Scientist: Our target is a phage gp6-like head-tail connector protein, and the site is a mostly helical surface with adjoining loops. The binder is a nanobody, numbered sequentially rather than by an antibody scheme.

Target: MRLVTPATEEPVTVVAARRWARVDEGELDENVALCIQAAREKAEHTTGRRFITQTWAIAVKAGQRVVLHDLMPVQSVTLGGEAVDIEEGLPAEVVVPADGELRVTCGYGNAATVPAGIKMWIMQRLGYYLENRQALLHAMGSGQQLEPPRDFVDGLLDPYLIPRC

Starting nanobody: DVQLVESGGGLVQAGGSLRLSCAASGFTISSYLVYWGRQAPGKGREWVSGIAGGDDLAAYASSVKGRFTISRDNAKNTLYLQMNNLKPEDTALYYCARFDPQAENEADAEYWGQGTQVTVSS

Predicted starting complex, target first:
């Protein structure tokens, strides 16, 4: 699938992240922003959701069943500019009526509308990333994930998890 | 005029319990990230427990998980910390805080109360 309209912000600000993590005055805003991005991407992958409003495109054929995991919460689905019926669920699903390019708009809205539990998880996770920056950069370069020790804010994402059946 | 007023601290024997309260005014506690922190003598601030969202989702530092319970009463605009099985290392000034993850400047990102002292004797 292909990103059409990207999110235009992060769920938390660099200023808030610097204050939360007690970041040194010499730490670059770019490095903080990278840690926010890493925490947000991890939370999106873990939950099967996109947080800030964005639109994705999927090449589809008539009769195809599309499971909208990784595109929740869904706001709208179109094909050739026409609305497509959405089968409600976790995840939502669509039976595609024609060949073409399915457009899925998803997310909670802007940063203010992202659930507070997700934002709290992101804040705690980026604090870990800022303390472990060299390990984070190596993991990102190799496609690996950097995981904190057990007991790190367990359960804050649980209400937002979508089964991957 | 954001205010956070902590109460319920005191002297307690190891193994005992206390319930801390934080009365908030000037804002609605359900609209922000709110948490308890503590500061022991000669040490930095330690995050203890936070609560988020309208559904009372809670997180705990590993040092207090299973012993402390955070809650809030939205009608009273009050945050609570139930502390059970207290240990001498829990001795600290306990404070509540409001945090804005969308802050555009540091001065408005975080606000703390004055705190309430908890002392645990062995």
């Amino acid at each position: 699938m292909r990103l059409v309209t990207p999110a235009t912000e992060e769920p938390v600000t660099v200023v808030a992240a610097r204050r939360w993590a007690r970041v040194d005055e010499g730490e670059l805003d770019e490095n903080v922003a990278l840690c926010i991005q890493a925490a947000r991407e991890k939370a999106e992958h873990t939950t099967g959701r996109r947080f800030i409003t964005q639109t994705w495109a999927i090449a589809v054929k008539a009769g195809q069943r599309v499971v909208l995991h990784d595109l929740m919460p869904v706001q709208s689905v179109t094909l050739g500019g026409e609305a497509v019926d959405i089968e409600e669920g976790l995840p939502a699903e669509v039976v595609v009526p024609a060949d073409g390019e399915l457009r899925v708009t998803c997310g909670y809205g802007n940063a203010a509308t992202v659930p507070a539990g997700i934002k709290m998880w992101i804040m705690q996770r980026l604090g870990y990333y800022l303390e472990n920056r060299q390990a984070l950069l190596h993991a990102m370069g190799s496609g690996q994930q950097l995981e904190p020790p057990r007991d790190f804010v367990d359960g804050l994402l649980d209400p937002y998890l979508i089964p991957r059946c | 005029d954001v205010q956070l007023v902590e109460s319920g601290g005191g002297l307690v024997q190891a193994g005992g319990s206390l319930r801390l309260s934080c009365a908030a005014s000037g804002f609605t506690i359900s609209s922000y990230l709110v948490y308890w922190g503590r500061q022991a003598p000669g040490k930095g601030r330690e995050w203890v427990s936070g609560i988020a969202g309208g559904d009372d989702l809670a997180a705990y530092a590993s040092s207090v998980k299973g012993r402390f319970t955070i809650s809030r009463d939205n009608a009273k605009n009050t945050l609570y910390l139930q502390m059970n099985n207290l240990k001498p290392e829990d001795t600290a000034l306990y404070y509540c805080a409001r945090f804005d993850p969308q802050a555009e400047n540091e001065a408005d990102a975080e606000y703390w109360g004055q705190g309430t002292q908890v002392t645990v004797s062995s």

Colleague: All structures and mutation effects here are inferred by computation, not measured. Each mutant is compared with the parent sequence, the best design up to that point.

Scientist: What do D100I and N105H do in the nanobody's CDR3?

Colleague: They are predicted to diminish binding. Asp100 and Asn105 only graze target Ala16 and Val15, respectively. The mutant cannot be placed reliably, and such light contacts don't explain the loss.

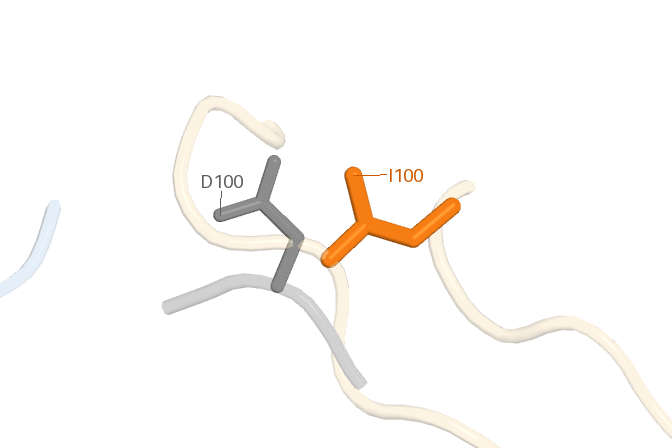
D100I is overlaid on the parent's pose, old side chain gray and new orange, with no target residue (blue in other close-ups) near enough to draw. The close-ups each come from a single predicted structure, whose polar contacts are dashed; only those that persist from model to model count as bonds in the text.

Scientist: And E104I with E106N, in the same loop?

Colleague: That mutant underperforms badly in silico. Both glutamates brush target Val15, and Glu106 also lies by target Arg18 and Arg19. Removing negative charge near arginines may hurt, but there is no dependable pose to check.

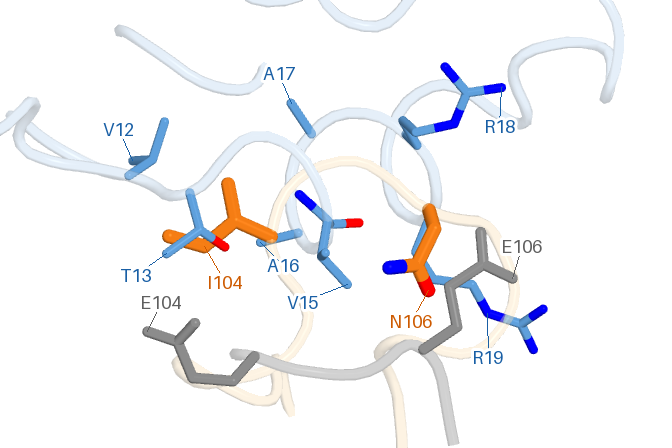
E104I and E106N are overlaid on the parent's pose near target Val15, Arg18 and Arg19.

Scientist: How about F99Y with N105D?

Colleague: The pair is predicted to diminish binding sharply. Binder Phe99 nestles against target Ala16, Arg19, Trp20 and Met123, while Asn105 is peripheral. An added hydroxyl may suit that largely nonpolar pocket poorly, though the mutant's placement is uncertain.

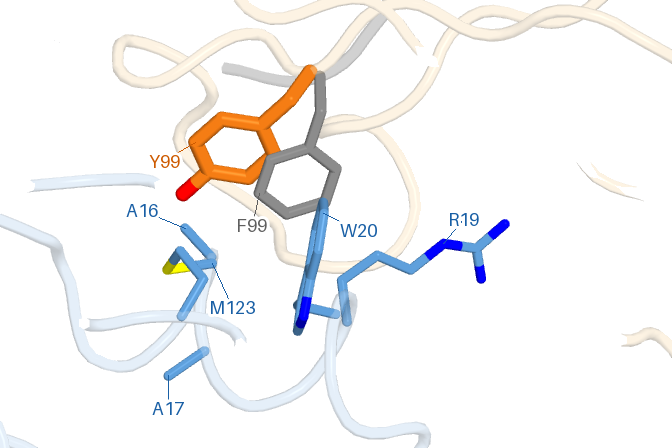
F99Y is overlaid on the parent's pose among target Ala16, Arg19, Trp20 and Met123.

Scientist: What about L33F in CDR1, together with N105P?

Colleague: It underperforms in silico, without a trustworthy pose. Binder Leu33 rests on target Ala116 and Met120. A ring might crowd that spot, or proline might strain CDR3.

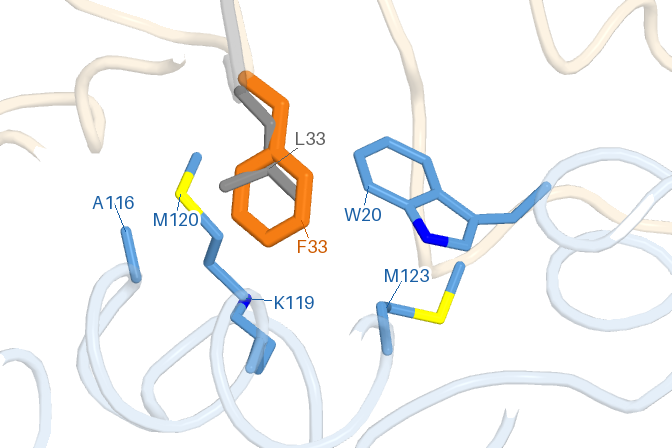
L33F is shown with target Trp20, Ala116, Met120 and Met123.

Scientist: And A103W with A109Q in CDR3?

Colleague: These are predicted to diminish binding greatly. The backbone of Ala103 hydrogen-bonds to target Thr13, and Ala109 lies against target Arg19. Larger side chains may not fit, although the new contacts are unresolved.

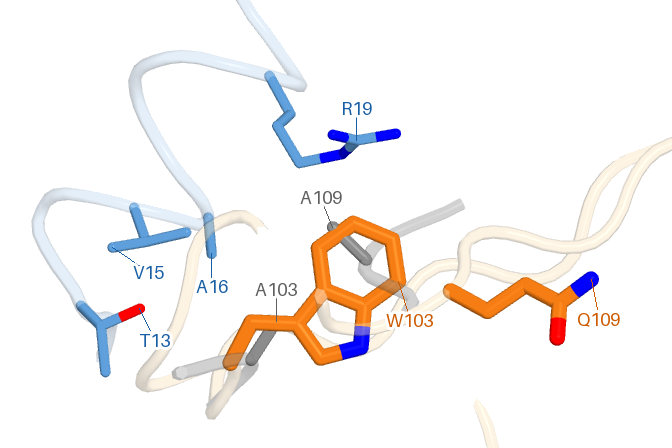
A103W and A109Q appear beside target Thr13, Val15, Ala16 and Arg19.

Scientist: What happens with A52S and G53Y in CDR2?

Colleague: This mutant outperforms in silico and becomes the parent sequence. Ser52 keeps alanine's contact with target Ala116 but loses Met120. Where glycine hardly reached the target, Tyr53 covers Ala116 and hydrogen-bonds to Lys119, plausibly using both ring and hydroxyl to advantage. Elsewhere, binder Asp55 gains a hydrogen bond to the target's Gly117 backbone and Glu110 settles against target Arg19, while Leu33 eases off Ala116.

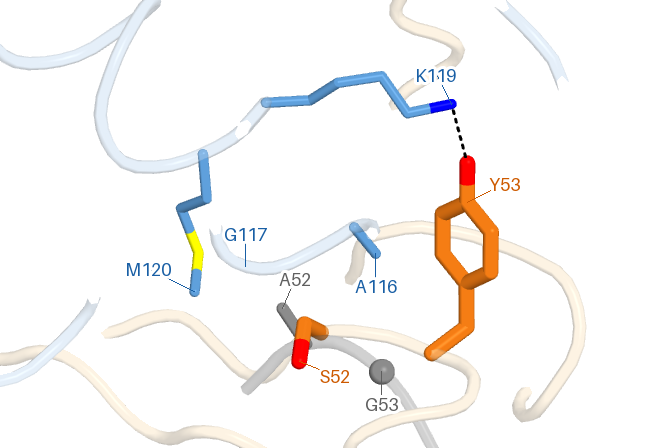
A52S and G53Y are shown with target Ala116, Gly117, Lys119 and Met120.

Scientist: How does V34M with S52T fare?

Colleague: It is predicted to boost binding, and both mutations carry forward. Thr52 holds target Ala116 and regains Met120, perhaps through its extra methyl group. Binder Glu106 now leans on target Arg19. CDR1 position 34 has no consistent target contact before or after, but could contribute indirectly.

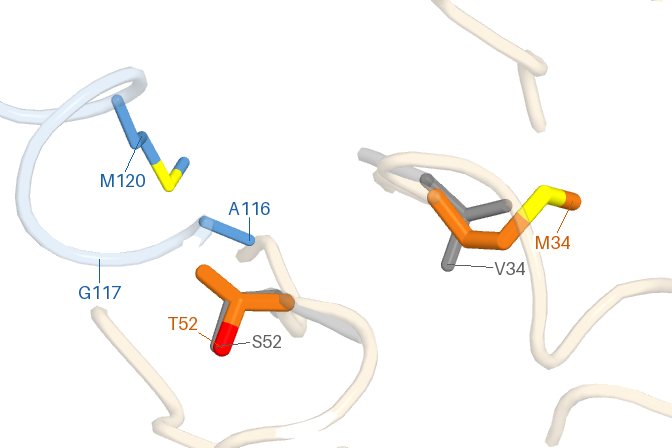
S52T and V34M appear with target Ala116, Gly117 and Met120.

Scientist: And E104M with E110W in CDR3?

Colleague: In silico, it underperforms severely and has no reliable pose. Glu104 is marginal to the interface, but Glu110 rests on target Arg19 and forms a salt bridge with target Arg22. Tryptophan cannot supply that charge, a likely cost.

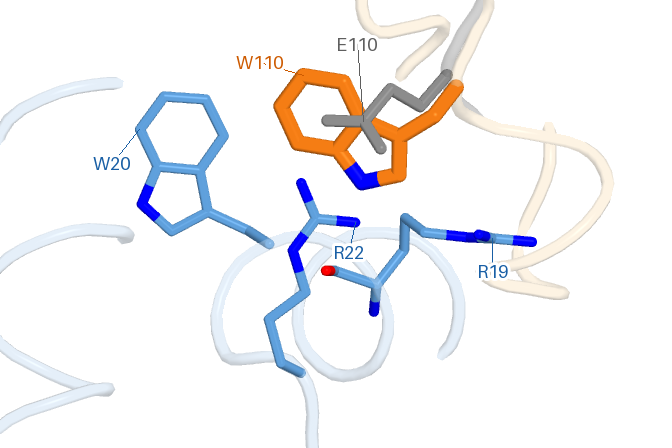
E110W is overlaid on the parent's pose beside target Arg19, Trp20 and Arg22.

Scientist: What about A103P with E106S?

Colleague: They are predicted to diminish binding steeply. Proline lacks an amide hydrogen and restricts the backbone, so it could disrupt the bond to target Thr13. Serine may fall short of target Arg19, which Glu106 reaches. Neither idea can be checked, as the mutant's position is unclear.

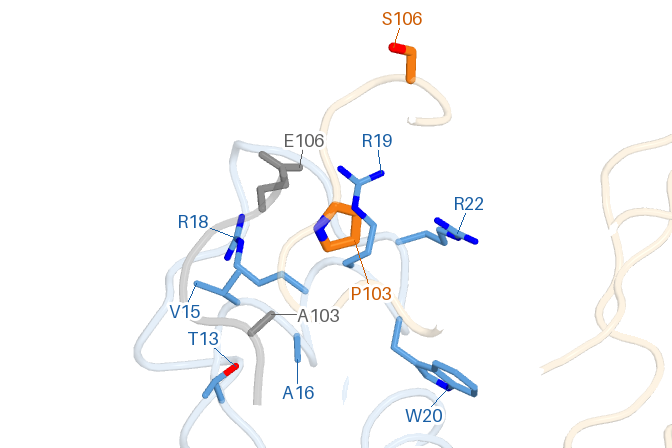
A103P and E106S are overlaid on the parent's pose near target Thr13, Val15 and Arg19.

Scientist: And N105R with E110D?

Colleague: This pair underperforms by a wide margin in silico, with no convincing pose. Aspartate keeps the charge but may be too short to bridge to target Arg22. Arg105, replacing a light touch on target Val15, could also be repelled by the target's arginines.

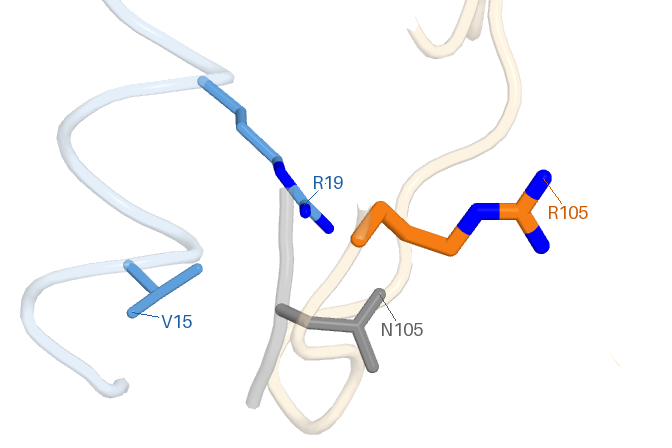
N105R is shown with target Val15 and Arg19.

Scientist: What do L33R and Y53T do across CDR1 and CDR2?

Colleague: They are predicted to diminish binding heavily. The new arrangement is uncertain, but threonine probably cannot span target Ala116 and Lys119 as Tyr53 does. Arginine would also put charge where Leu33 skims the nonpolar target residues Ala116 and Met123.

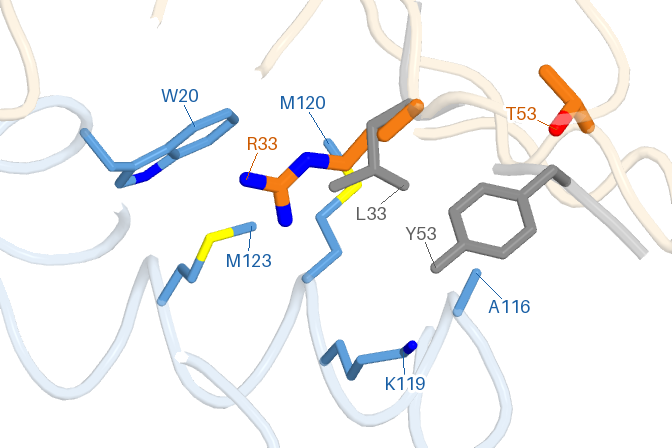
L33R and Y53T are overlaid on the parent's pose near target Ala116, Lys119, Met120 and Met123.

Scientist: How about D55L in CDR2 with P101Q in CDR3?

Colleague: The mutant underperforms greatly in silico. Leu55 cannot make aspartate's hydrogen bonds to target Gly117 and Tyr160, and only brushes Pro159 and Tyr160. Gln101 keeps proline's backbone bond to target Thr13 and its contacts with Lys119 and Met123, but loses Val12. Binder Leu57 also leaves target Leu156, and Gln102 loses its bond to target Pro11, suggesting that both loops loosen.

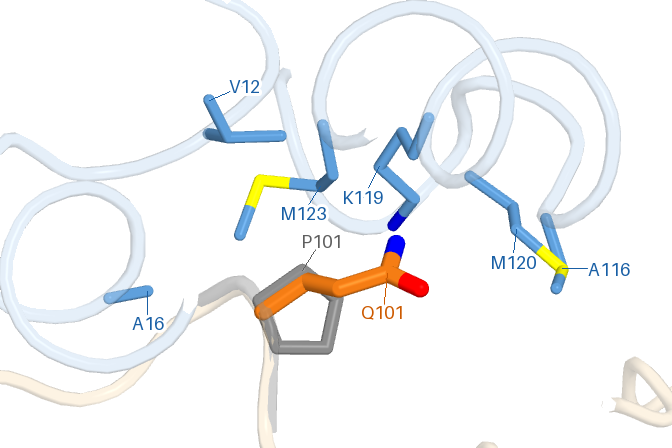
P101Q appears among target Val12, Ala16, Lys119 and Met123.

Scientist: And L33I with N105D?

Colleague: These are predicted to boost binding, giving a new parent sequence. Branched Ile33 sits against target Met120, whereas leucine made only glancing contacts, though binder Asp55 slips off target Ala116. Asp105 still just grazes target Val15, but its charge may complement the nearby arginines. Its presence here hints that tyrosine was the trouble in the F99Y mutant.

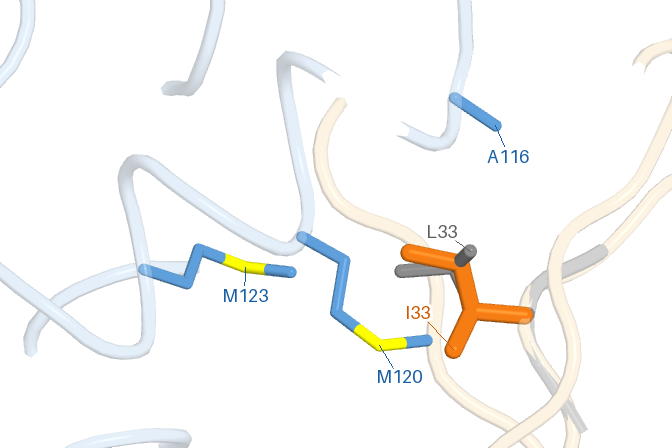
L33I is shown with target Ala116, Met120 and Met123.

Scientist: What about Q102Y with D105R?

Colleague: That combination underperforms markedly in silico. Tyr102 meets target Ala111 and Ala112 as glutamine does, and position 105 stays at the edge of target Val15. The contacts don't explain it, though charge reversal might.

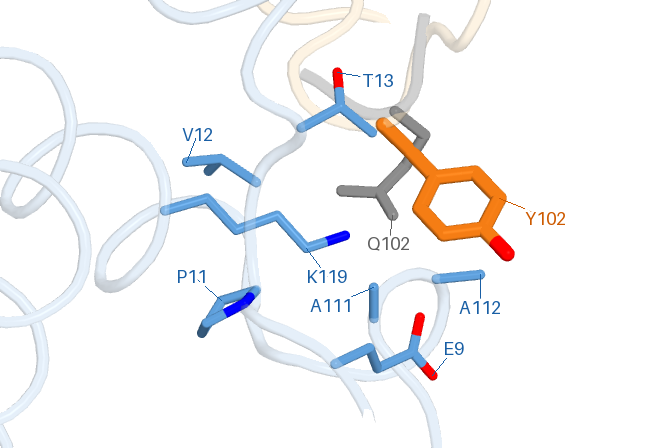
Q102Y appears with target Pro11, Ala111, Ala112 and Lys119.

Scientist: And D55Q with L57Y in CDR2?

Colleague: They are predicted to diminish binding. Tyr57 preserves leucine's packing against target Leu156 and Pro159. The longer, neutral Gln55 loses the hydrogen bonds to target Gly117 and Tyr160, which seems the likelier cause.

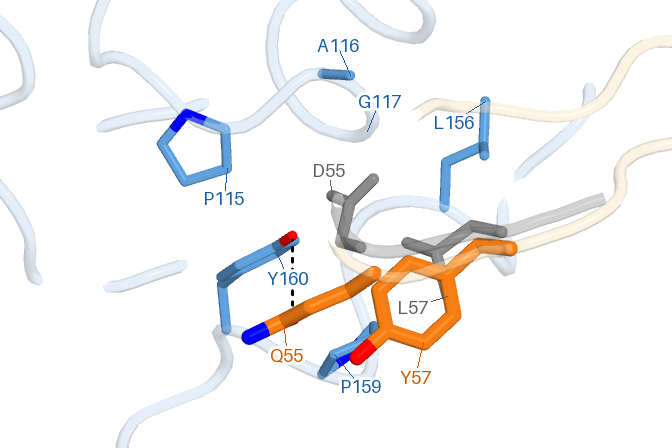
D55Q and L57Y are shown with target Gly117, Leu156, Pro159 and Tyr160.

Scientist: How does T52S with D105N fare?

Colleague: It underperforms strongly in silico. Thr52 touches target Ala116, Gly117 and Met120, whereas serine keeps only Ala116. Hydrogen bonds from binder Tyr35 to target Arg22 and binder Asp55 to target Gly117 also disappear. Asn105 still skims target Val15, so the missing methyl, the missing charge or both may matter.

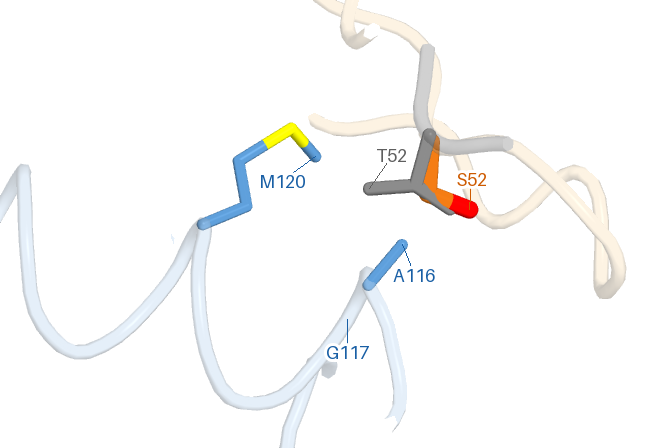
T52S appears beside target Ala116, Gly117 and Met120.

Scientist: Which design comes out best overall?

Colleague: The one carrying L33I, V34M, A52T, G53Y and N105D. It far outperforms the start in silico, with a confidently predicted interface.

Final nanobody: DVQLVESGGGLVQAGGSLRLSCAASGFTISSYIMYWGRQAPGKGREWVSGITYGDDLAAYASSVKGRFTISRDNAKNTLYLQMNNLKPEDTALYYCARFDPQAEDEADAEYWGQGTQVTVSS

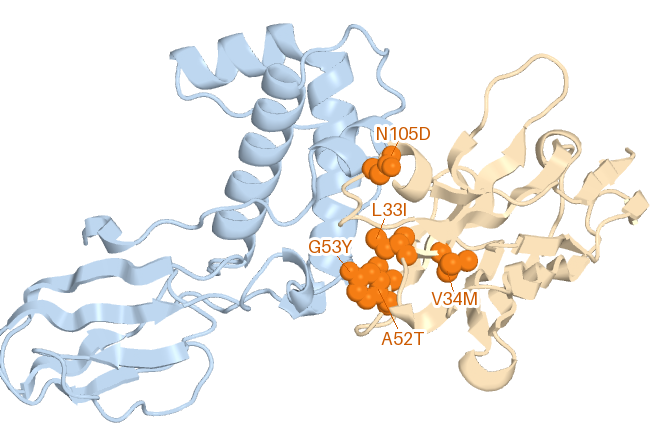
The whole complex shows the target in pale blue and the binder in pale orange, with side chains changed from the start as orange spheres.

Scientist: So what does this target want from a binder?

Colleague: The predictions favor compact, branched side chains at binder positions 33 and 52 against target Met120, and tyrosine at 53 reaching target Ala116 and Lys119. They favor aspartate at 55 for hydrogen bonds to target Gly117 and Tyr160, and a nonpolar residue at 57 over target Leu156 and Pro159.

Aromatic binder residues Tyr35, Trp47 and Phe99 gather around target Trp20. In CDR3, the preference is for Pro101 and Ala103, whose backbones bond to target Thr13, a small Ala109, and acidic residues toward target Arg19 and Arg22, especially Glu110.

The predictions disfavor stripping those acids, adding arginine at 33 or 105, and enlarging the snug CDR3 residues. Because the mutations come in pairs, each single-position preference remains an inference.